Side-chain preferences of a minibinder against a Corynebacterium acetyl-CoA acetyltransferase

The target is an acetyl-CoA acetyltransferase from Corynebacterium, and the chain used here may be a single domain of it. Its sequence is: MSNTTAFATQTQTQQTRTGELDPFQLRFESPRRLPRELREEAMGMSWSLFTATYAPTPTLRISDIHTDKANWCYNSYSADVTKTSKTFPPQTTHHEVTASGPAHAFAAMLATEGRYIEILEFHQIELYEATFTAIKVAHQINERNTAWAIGFGPTSEASIAAAMSSGAQRIYG

The starting design is a 79-residue minibinder with the sequence: PLSRKIQPNERVRFEDDGKSYDLSAEEAKRLLDEMIAEAERQGSSELVSVLRQLRARADYIIPHDLAQGLTNGLKSLRQ

A model of the two together, with the target as the first chain:
């Protein structure tokens, strides 16, 4: 009797990962998983609860994002910010920000409406035909006021903008 | 005060001139130092200044923004 028994046990013991799948892994059958802290918060949530929690509809929505090379290390980021309110009609303002990256540009755009956020953690997962962004954000002044937020978009920049809009919503209400 | 500090396991990923990069925070900072030295050799004082600003912020910005700055900086060094 040869001792070539496949140690299939090692591949089977990795099946504990199946019992530990987070909502993102379950929804997309992804080998990539949520960042640890978010995964711990979200474990056991349905997909609808997960998205309602971390991707609330924002009162400041960033759309029509365009990026052009500026000089040196900068890009020119342009986008529309639509502010929704119970008391006023939706208002859209156009923004152009020169920055080295899109998160800086979008933070500046949110700041003009009083909803600046700091990004404490940033994680991004490429999907088929989409990008998923998960961020941990903090209030500018009350640094203990933190929240996770997620965003999806057809591009990396759009998913960052979506996540930041939802993050600002979670921080500011 | 605070904001973020780039974590050791965060990856700085980008493509430039047909090459793919997947850098740690420390590798990205070393690349910035090399880019600054090259900009100095070229005599491009504006590019040196901007790269030094990016280098000073490298630990505090998200990896995607750092990657964009690196990509644009590399393009500027070739021009």
């Amino acid at each position: 009797m040869s001792n070539t028994t496949a140690f299939a046990t090692q591949t089977q013991t990795q099946q504990t990962r199946t019992g530990e799948l987070d909502p993102f892994q379950l929804r997309f059958e992804s080998p990539r998983r949520l960042p640890r802290e978010l995964r711990e918060e979200a474990m056991g949530m349905s997909w609808s609860l997960f998205t309602a929690t971390y991707a609330p509809t924002p009162t400041l929505r960033i759309s029509d994002i365009h990026t052009d090379k500026a000089n040196w290390c900068y890009n020119s980021y342009s986008a529309d910010v639509t502010k929704t309110s119970k008391t006023f009609p939706p208002q859209t303002t156009h923004h152009e920000v020169t920055a080295s990256g899109p998160a800086h540009a979008f933070a500046a755009m949110l700041a003009t409406e009083g909803r600046y956020i700091e990004i404490l953690e940033f994680h991004q997962i490429e999907l088929y035909e989409a990008t998923f962004t998960a961020i941990k954000v903090a209030h500018q002044i009350n640094e203990r006021n933190t929240a996770w937020a997620i965003g999806f978009g057809p591009t990396s920049e759009a998913s960052i903008a979506a996540a930041m809009s939802s993050g600002a919503q979670r921080i500011y209400g | 005060p605070l904001s973020r500090k780039i974590q050791p396991n965060e990856r700085v990923r980008f493509e430039d001139d047909g090459k793919s990069y997947d850098l740690s925070a420390e590798e990205a900072k070393r690349l910035l130092d090399e880019m600054i030295a090259e900009a100095e050799r070229q005599g491009s004082s504006e590019l040196v200044s901007v790269l030094r600003q990016l280098r000073a912020r490298a630990d505090y910005i998200i990896p995607h923004d750092l990657a964009q700055g690196l990509t644009n900086g590399l393009k500027s060094l070739r021009q």

The site on the target has three parts. A turn between strands presents Trp72, Cys73 and Tyr74, the stretch from Ser100 to His104 leads from a loop into a helix, and a strand runs from Glu118 through Phe122. All structures and effects on binding described here come from computation, and none from experiment. Each mutant is made from the working design, the best so far, and compared with it.

The first mutant has methionine in place of Asn72, in the binder's third helix. The asparagine lies against target Lys69 and Cys73 and hydrogen-bonds to Asn75. The mutant ranks lower. Methionine only grazes Lys69, and the binder shifts on the target. A longer, nonpolar side chain probably cannot stand in for the amide and its hydrogen bond.

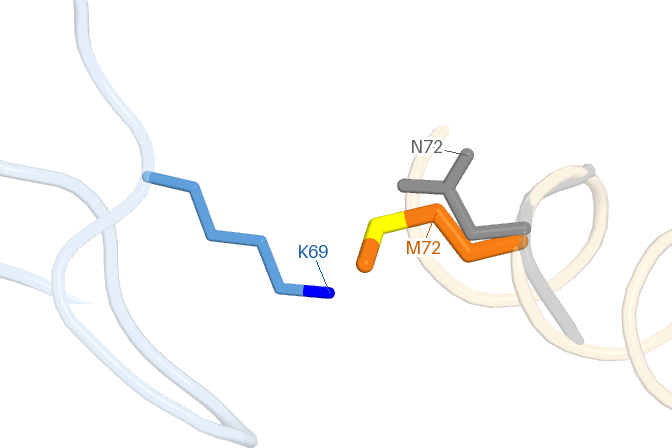
Methionine in place of binder Asn72 near target Lys69, with the old binder laid onto the new pose and, as in all close-ups, the old side chain gray, the new one orange and target residues blue. Here and below, any dashes link polar atoms that lie close in one sampled model; the description keeps to bonds found in a majority of the models.

The next edit is serine in place of Val50, a second-helix residue that rests against target Trp72, Cys73 and Tyr74. This mutant scores far above the start and becomes the working design. Serine keeps those neighbours and adds a hydrogen bond to the Cys73 backbone, while binder Glu46 and Gln53 gain hydrogen bonds to target Trp72 and Tyr74, respectively. The turn appears to offer a polar backbone group that a small hydroxyl can satisfy and valine cannot.

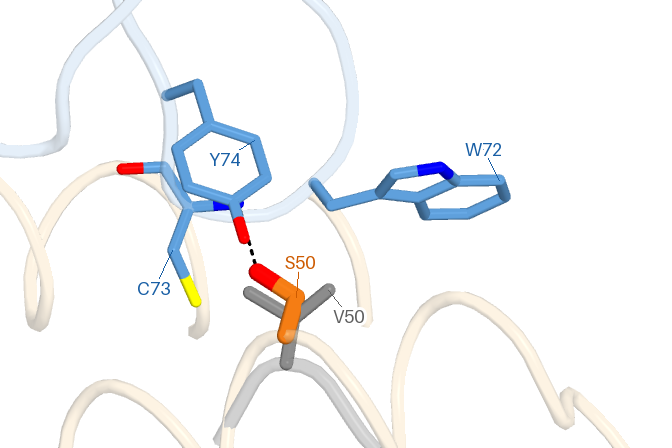
Serine in place of binder Val50, with target Trp72, Cys73 and Tyr74.

Histidine in place of Asp65 alters the third helix, where the aspartate touches target Gly101 and Ala103 and hydrogen-bonds to the backbone of Ala103 and His104. The result ranks far lower, and the binder can no longer be placed with confidence. The first turn of a helix exposes backbone NH groups, so the carboxylate probably caps the target helix in a way that a bulkier, mostly neutral ring cannot.

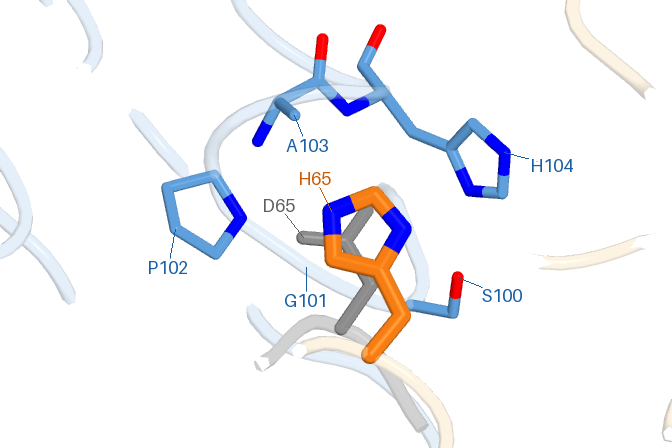
Histidine in place of binder Asp65, with target Ser100 through His104.

Another mutant carries tryptophan in place of binder Asn72, which now hydrogen-bonds to the backbone of target Tyr74 in addition to its earlier contacts. It scores far below the working design. The new ring meets only the target's Trp72, and the binder moves, taking its Glu46 away from that residue. The indole is likely too large for this polar spot.

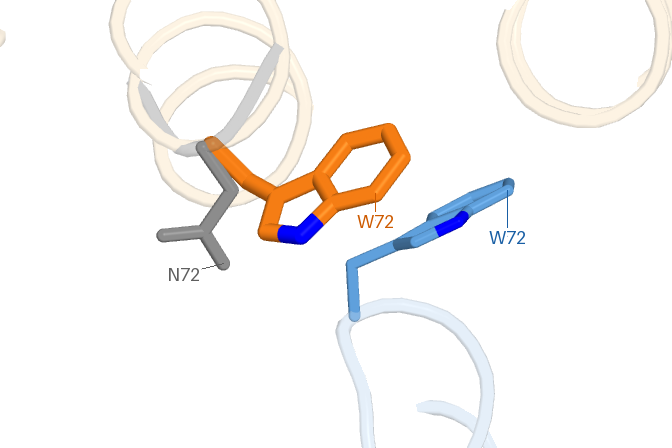
Tryptophan in place of binder Asn72 beside target Trp72, with the old binder laid onto the new pose.

Glutamate in place of binder Asn72 changes the same contacts with target Lys69, Cys73, Tyr74 and Asn75. The mutant ranks far lower, and its position on the target is uncertain. The nearby lysine is apparently not enough to favor an acid. All three replacements are larger than asparagine and lack its amide, which suggests that size and hydrogen-bond geometry matter here.

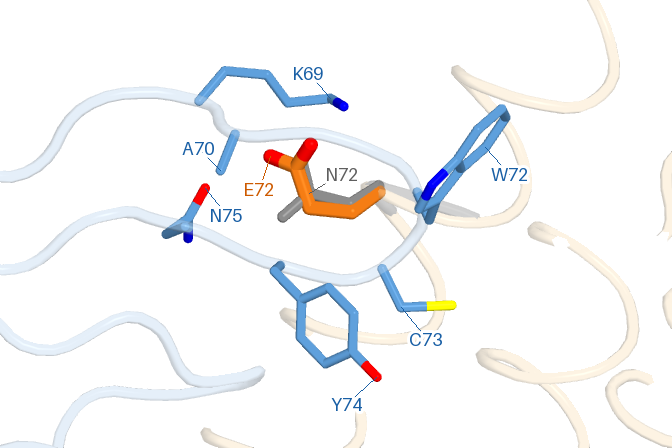
Glutamate in place of binder Asn72, laid onto the earlier design's pose, with target Lys69, Ala70 and Trp72 through Asn75.

In the second helix, the next mutant has aspartate in place of Arg57, which hydrogen-bonds to target Ser100. It ranks higher, and the edit is carried forward. Aspartate bonds to target Tyr74 instead, and binder Gln53 and Leu54 gain contacts on the turn, although the hydrogen bonds recently gained by Glu46 and Gln53 are lost. A short carboxylate is a good partner for a tyrosine hydroxyl and may let this part of the helix settle closer.

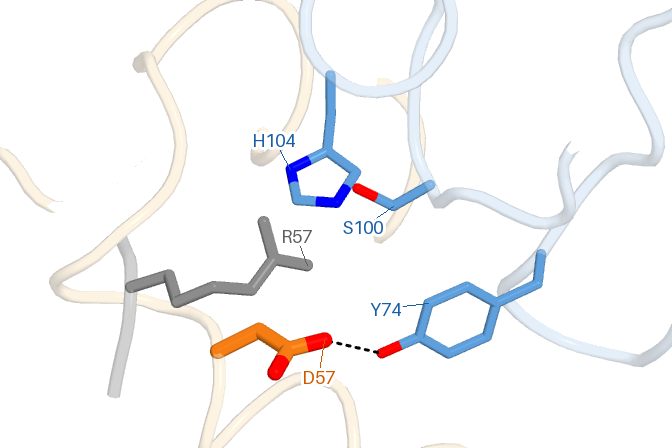
Aspartate in place of binder Arg57, with target Tyr74, Ser100 and His104.

Valine in place of Leu51 shortens a second-helix side chain that touches target Cys73. The mutant scores about level with the working design, so leucine stays. Valine still reaches Cys73, suggesting that either aliphatic residue can cover it.

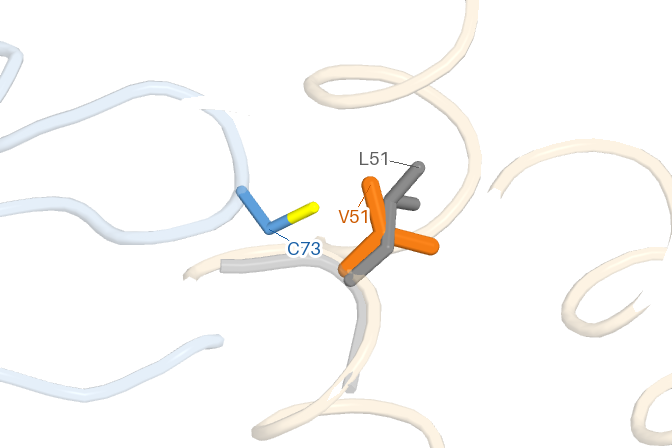
Valine in place of binder Leu51, with target Cys73.

In the binder's N-terminal loop, lysine in place of Arg4 replaces a side chain that hydrogen-bonds to the backbone of target Ile119 and lies along Leu120. The ranking is essentially unchanged, and arginine is retained. Lysine merely brushes target Glu118, so the arginine's contacts seem to contribute little.

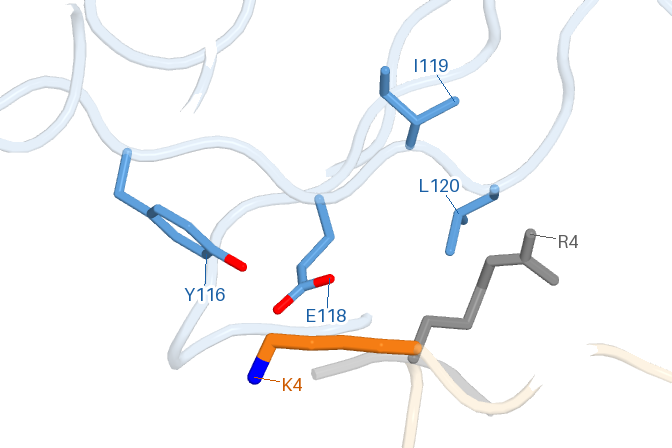
Lysine in place of binder Arg4, with target Tyr116, Glu118, Ile119 and Leu120.

Proline in place of Ile62 falls in the loop before the third helix, where isoleucine sits on a nonpolar patch formed by target Ala103, Ile119 and Phe122. This mutant scores below the working design. Proline touches the same residues, but binder Gln53 and Leu54 lose their contacts with target Tyr74. The ring may constrain the loop enough to disturb the second helix.

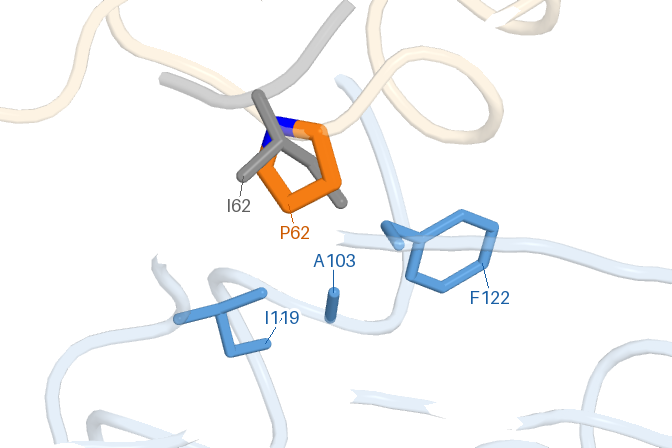
Proline in place of binder Ile62, with target Ala103, Ile119 and Phe122.

Leucine in place of binder Ile62 presents an isomer to the same patch. It ranks far lower. Leucine reaches target Ile119 and Phe122 but misses Ala103, and binder Gln68 loses a hydrogen bond to target Tyr77. Taken with the proline result, this suggests that the position depends on isoleucine's shape as well as its hydrophobicity.

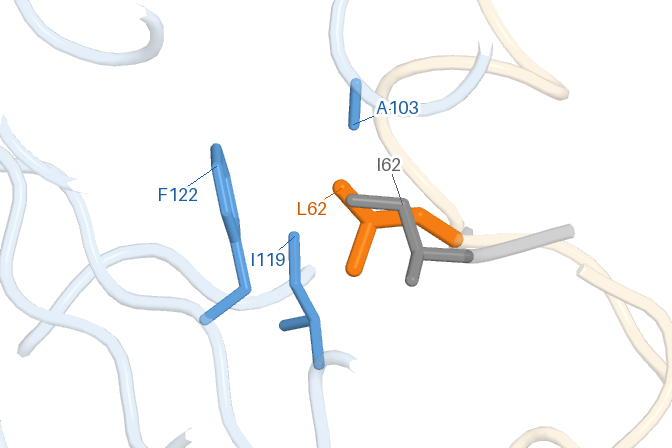
Leucine in place of binder Ile62, with target Ala103, Ile119 and Phe122.

Next comes tyrosine in place of Leu54, a second-helix residue that leans on target Cys73 and Tyr74 and hydrogen-bonds to the latter through its own backbone. The mutant scores far below the working design. Tyrosine keeps these contacts and adds a hydrogen bond to the backbone of target Ser100. However, binder Ser50 loses its bond to Cys73, Leu51 leaves that residue, and the backbone of binder Asp65 loses its bond to Ser100. The larger ring probably makes its new contact by displacing more useful ones.

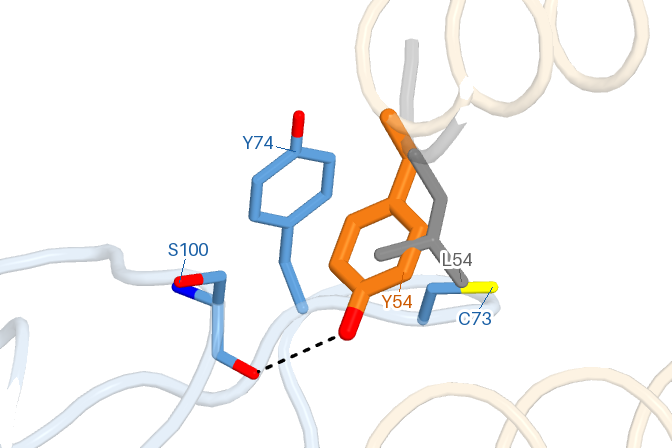
Tyrosine in place of binder Leu54, with target Cys73, Tyr74 and Ser100.

Methionine in place of Pro1 changes the tip of the binder, whose backbone hydrogen-bonds to target Gln140. The two designs rank about equally, and proline remains. The backbone bond moves to target Tyr116, as might be expected of a mobile chain end.

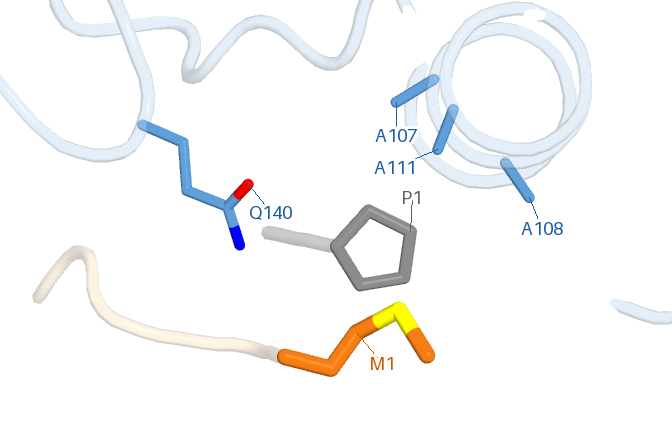
Methionine in place of binder Pro1, with target Ala107, Ala108, Ala111 and Gln140.

Glycine in place of Leu47 removes a side chain early in the second helix that rests on target Trp72. The mutant scores above the working design and replaces it. Glycine itself hardly reaches the tryptophan, but binder Ala39 and Ser44 now lie against it, and Ser50 meets target Asn71. Binder Asn72 loses its contact with target Cys73. Removing the leucine plausibly makes room for the indole to sit between the first two helices.

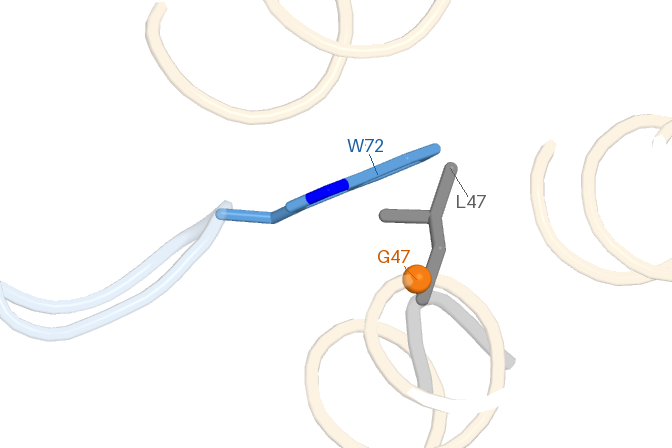
Glycine in place of binder Leu47, with target Trp72.

Tryptophan in place of Ser44 enlarges a residue in the loop joining those helices, where serine touches target Trp72. The mutant ranks about the same and is not kept. The new ring also contacts Trp72, while binder Glu46 ceases to, so one contact may simply be traded for another.

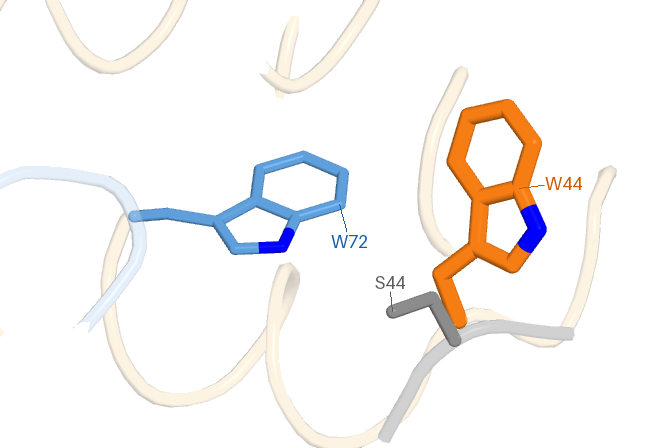
Tryptophan in place of binder Ser44, with target Trp72.

Glutamate in place of binder Arg4 reverses a charge. In the current working design, the arginine lies against target Glu118, bonds to it through its own backbone, and also bonds to the backbone of Ile119. The mutant scores about level, and arginine stays. Glutamate finds no lasting partner, while binder Leu2 comes against Glu118 and may offset the loss.

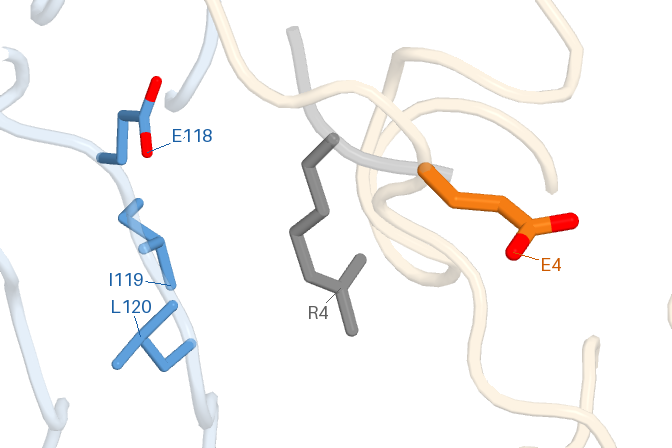
Glutamate in place of binder Arg4, with target Glu118, Ile119 and Leu120.

Lysine in place of binder Arg4 then recurs in the design containing Gly47, where arginine has those same contacts with target Glu118 and Ile119. The mutant ranks neither clearly higher nor lower and is set aside. Lysine again only skims Glu118, supporting the inference that this side chain matters little.

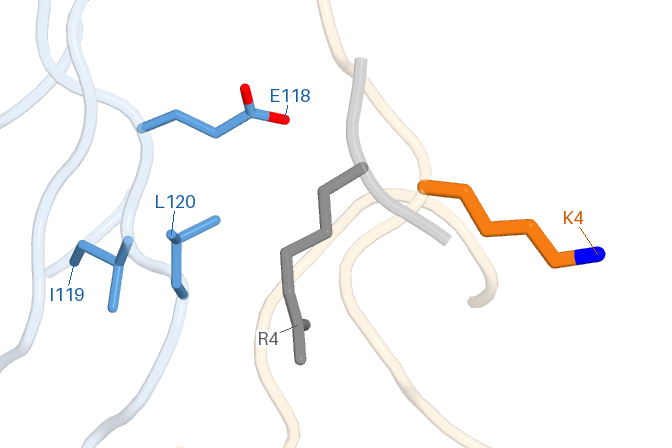
Lysine in place of binder Arg4, with target Glu118, Ile119 and Leu120.

The best design overall has serine in place of Val50, aspartate in place of Arg57 and glycine in place of Leu47. It ranks far higher than the start, and its interface is predicted with confidence. Its sequence is: PLSRKIQPNERVRFEDDGKSYDLSAEEAKRLLDEMIAEAERQGSSEGVSSLRQLRADADYIIPHDLAQGLTNGLKSLRQ

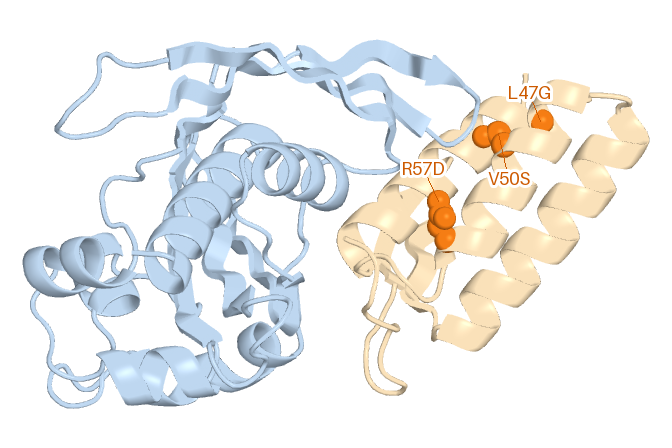
The whole final complex, with the target pale blue, the binder pale orange and the side chains that differ from the start as orange spheres.

Against the target's Trp72 to Tyr74 turn, the predictions favor compact residues on the binder's second helix: glycine at 47, apparently to leave room for Trp72, a small hydroxyl at 50 for the Cys73 backbone, and a short acid at 57 for Tyr74. Between them, position 51 accepts leucine or valine, and position 54 prefers leucine to tyrosine. Elsewhere, predicted binding relies on binder Asp65 at the start of the target helix and on binder Ile62 against target Ala103, Ile119 and Phe122. Asparagine is preferred at binder position 72, although it was varied only in earlier designs and has no steady contact in the final one. Binder positions 1, 4 and 44 tolerate the edits tried. The predictions disfavor larger residues at 54 and 72, a change of shape at 62 and loss of the carboxylate at 65, and they caution against gaining a new contact at the expense of established ones.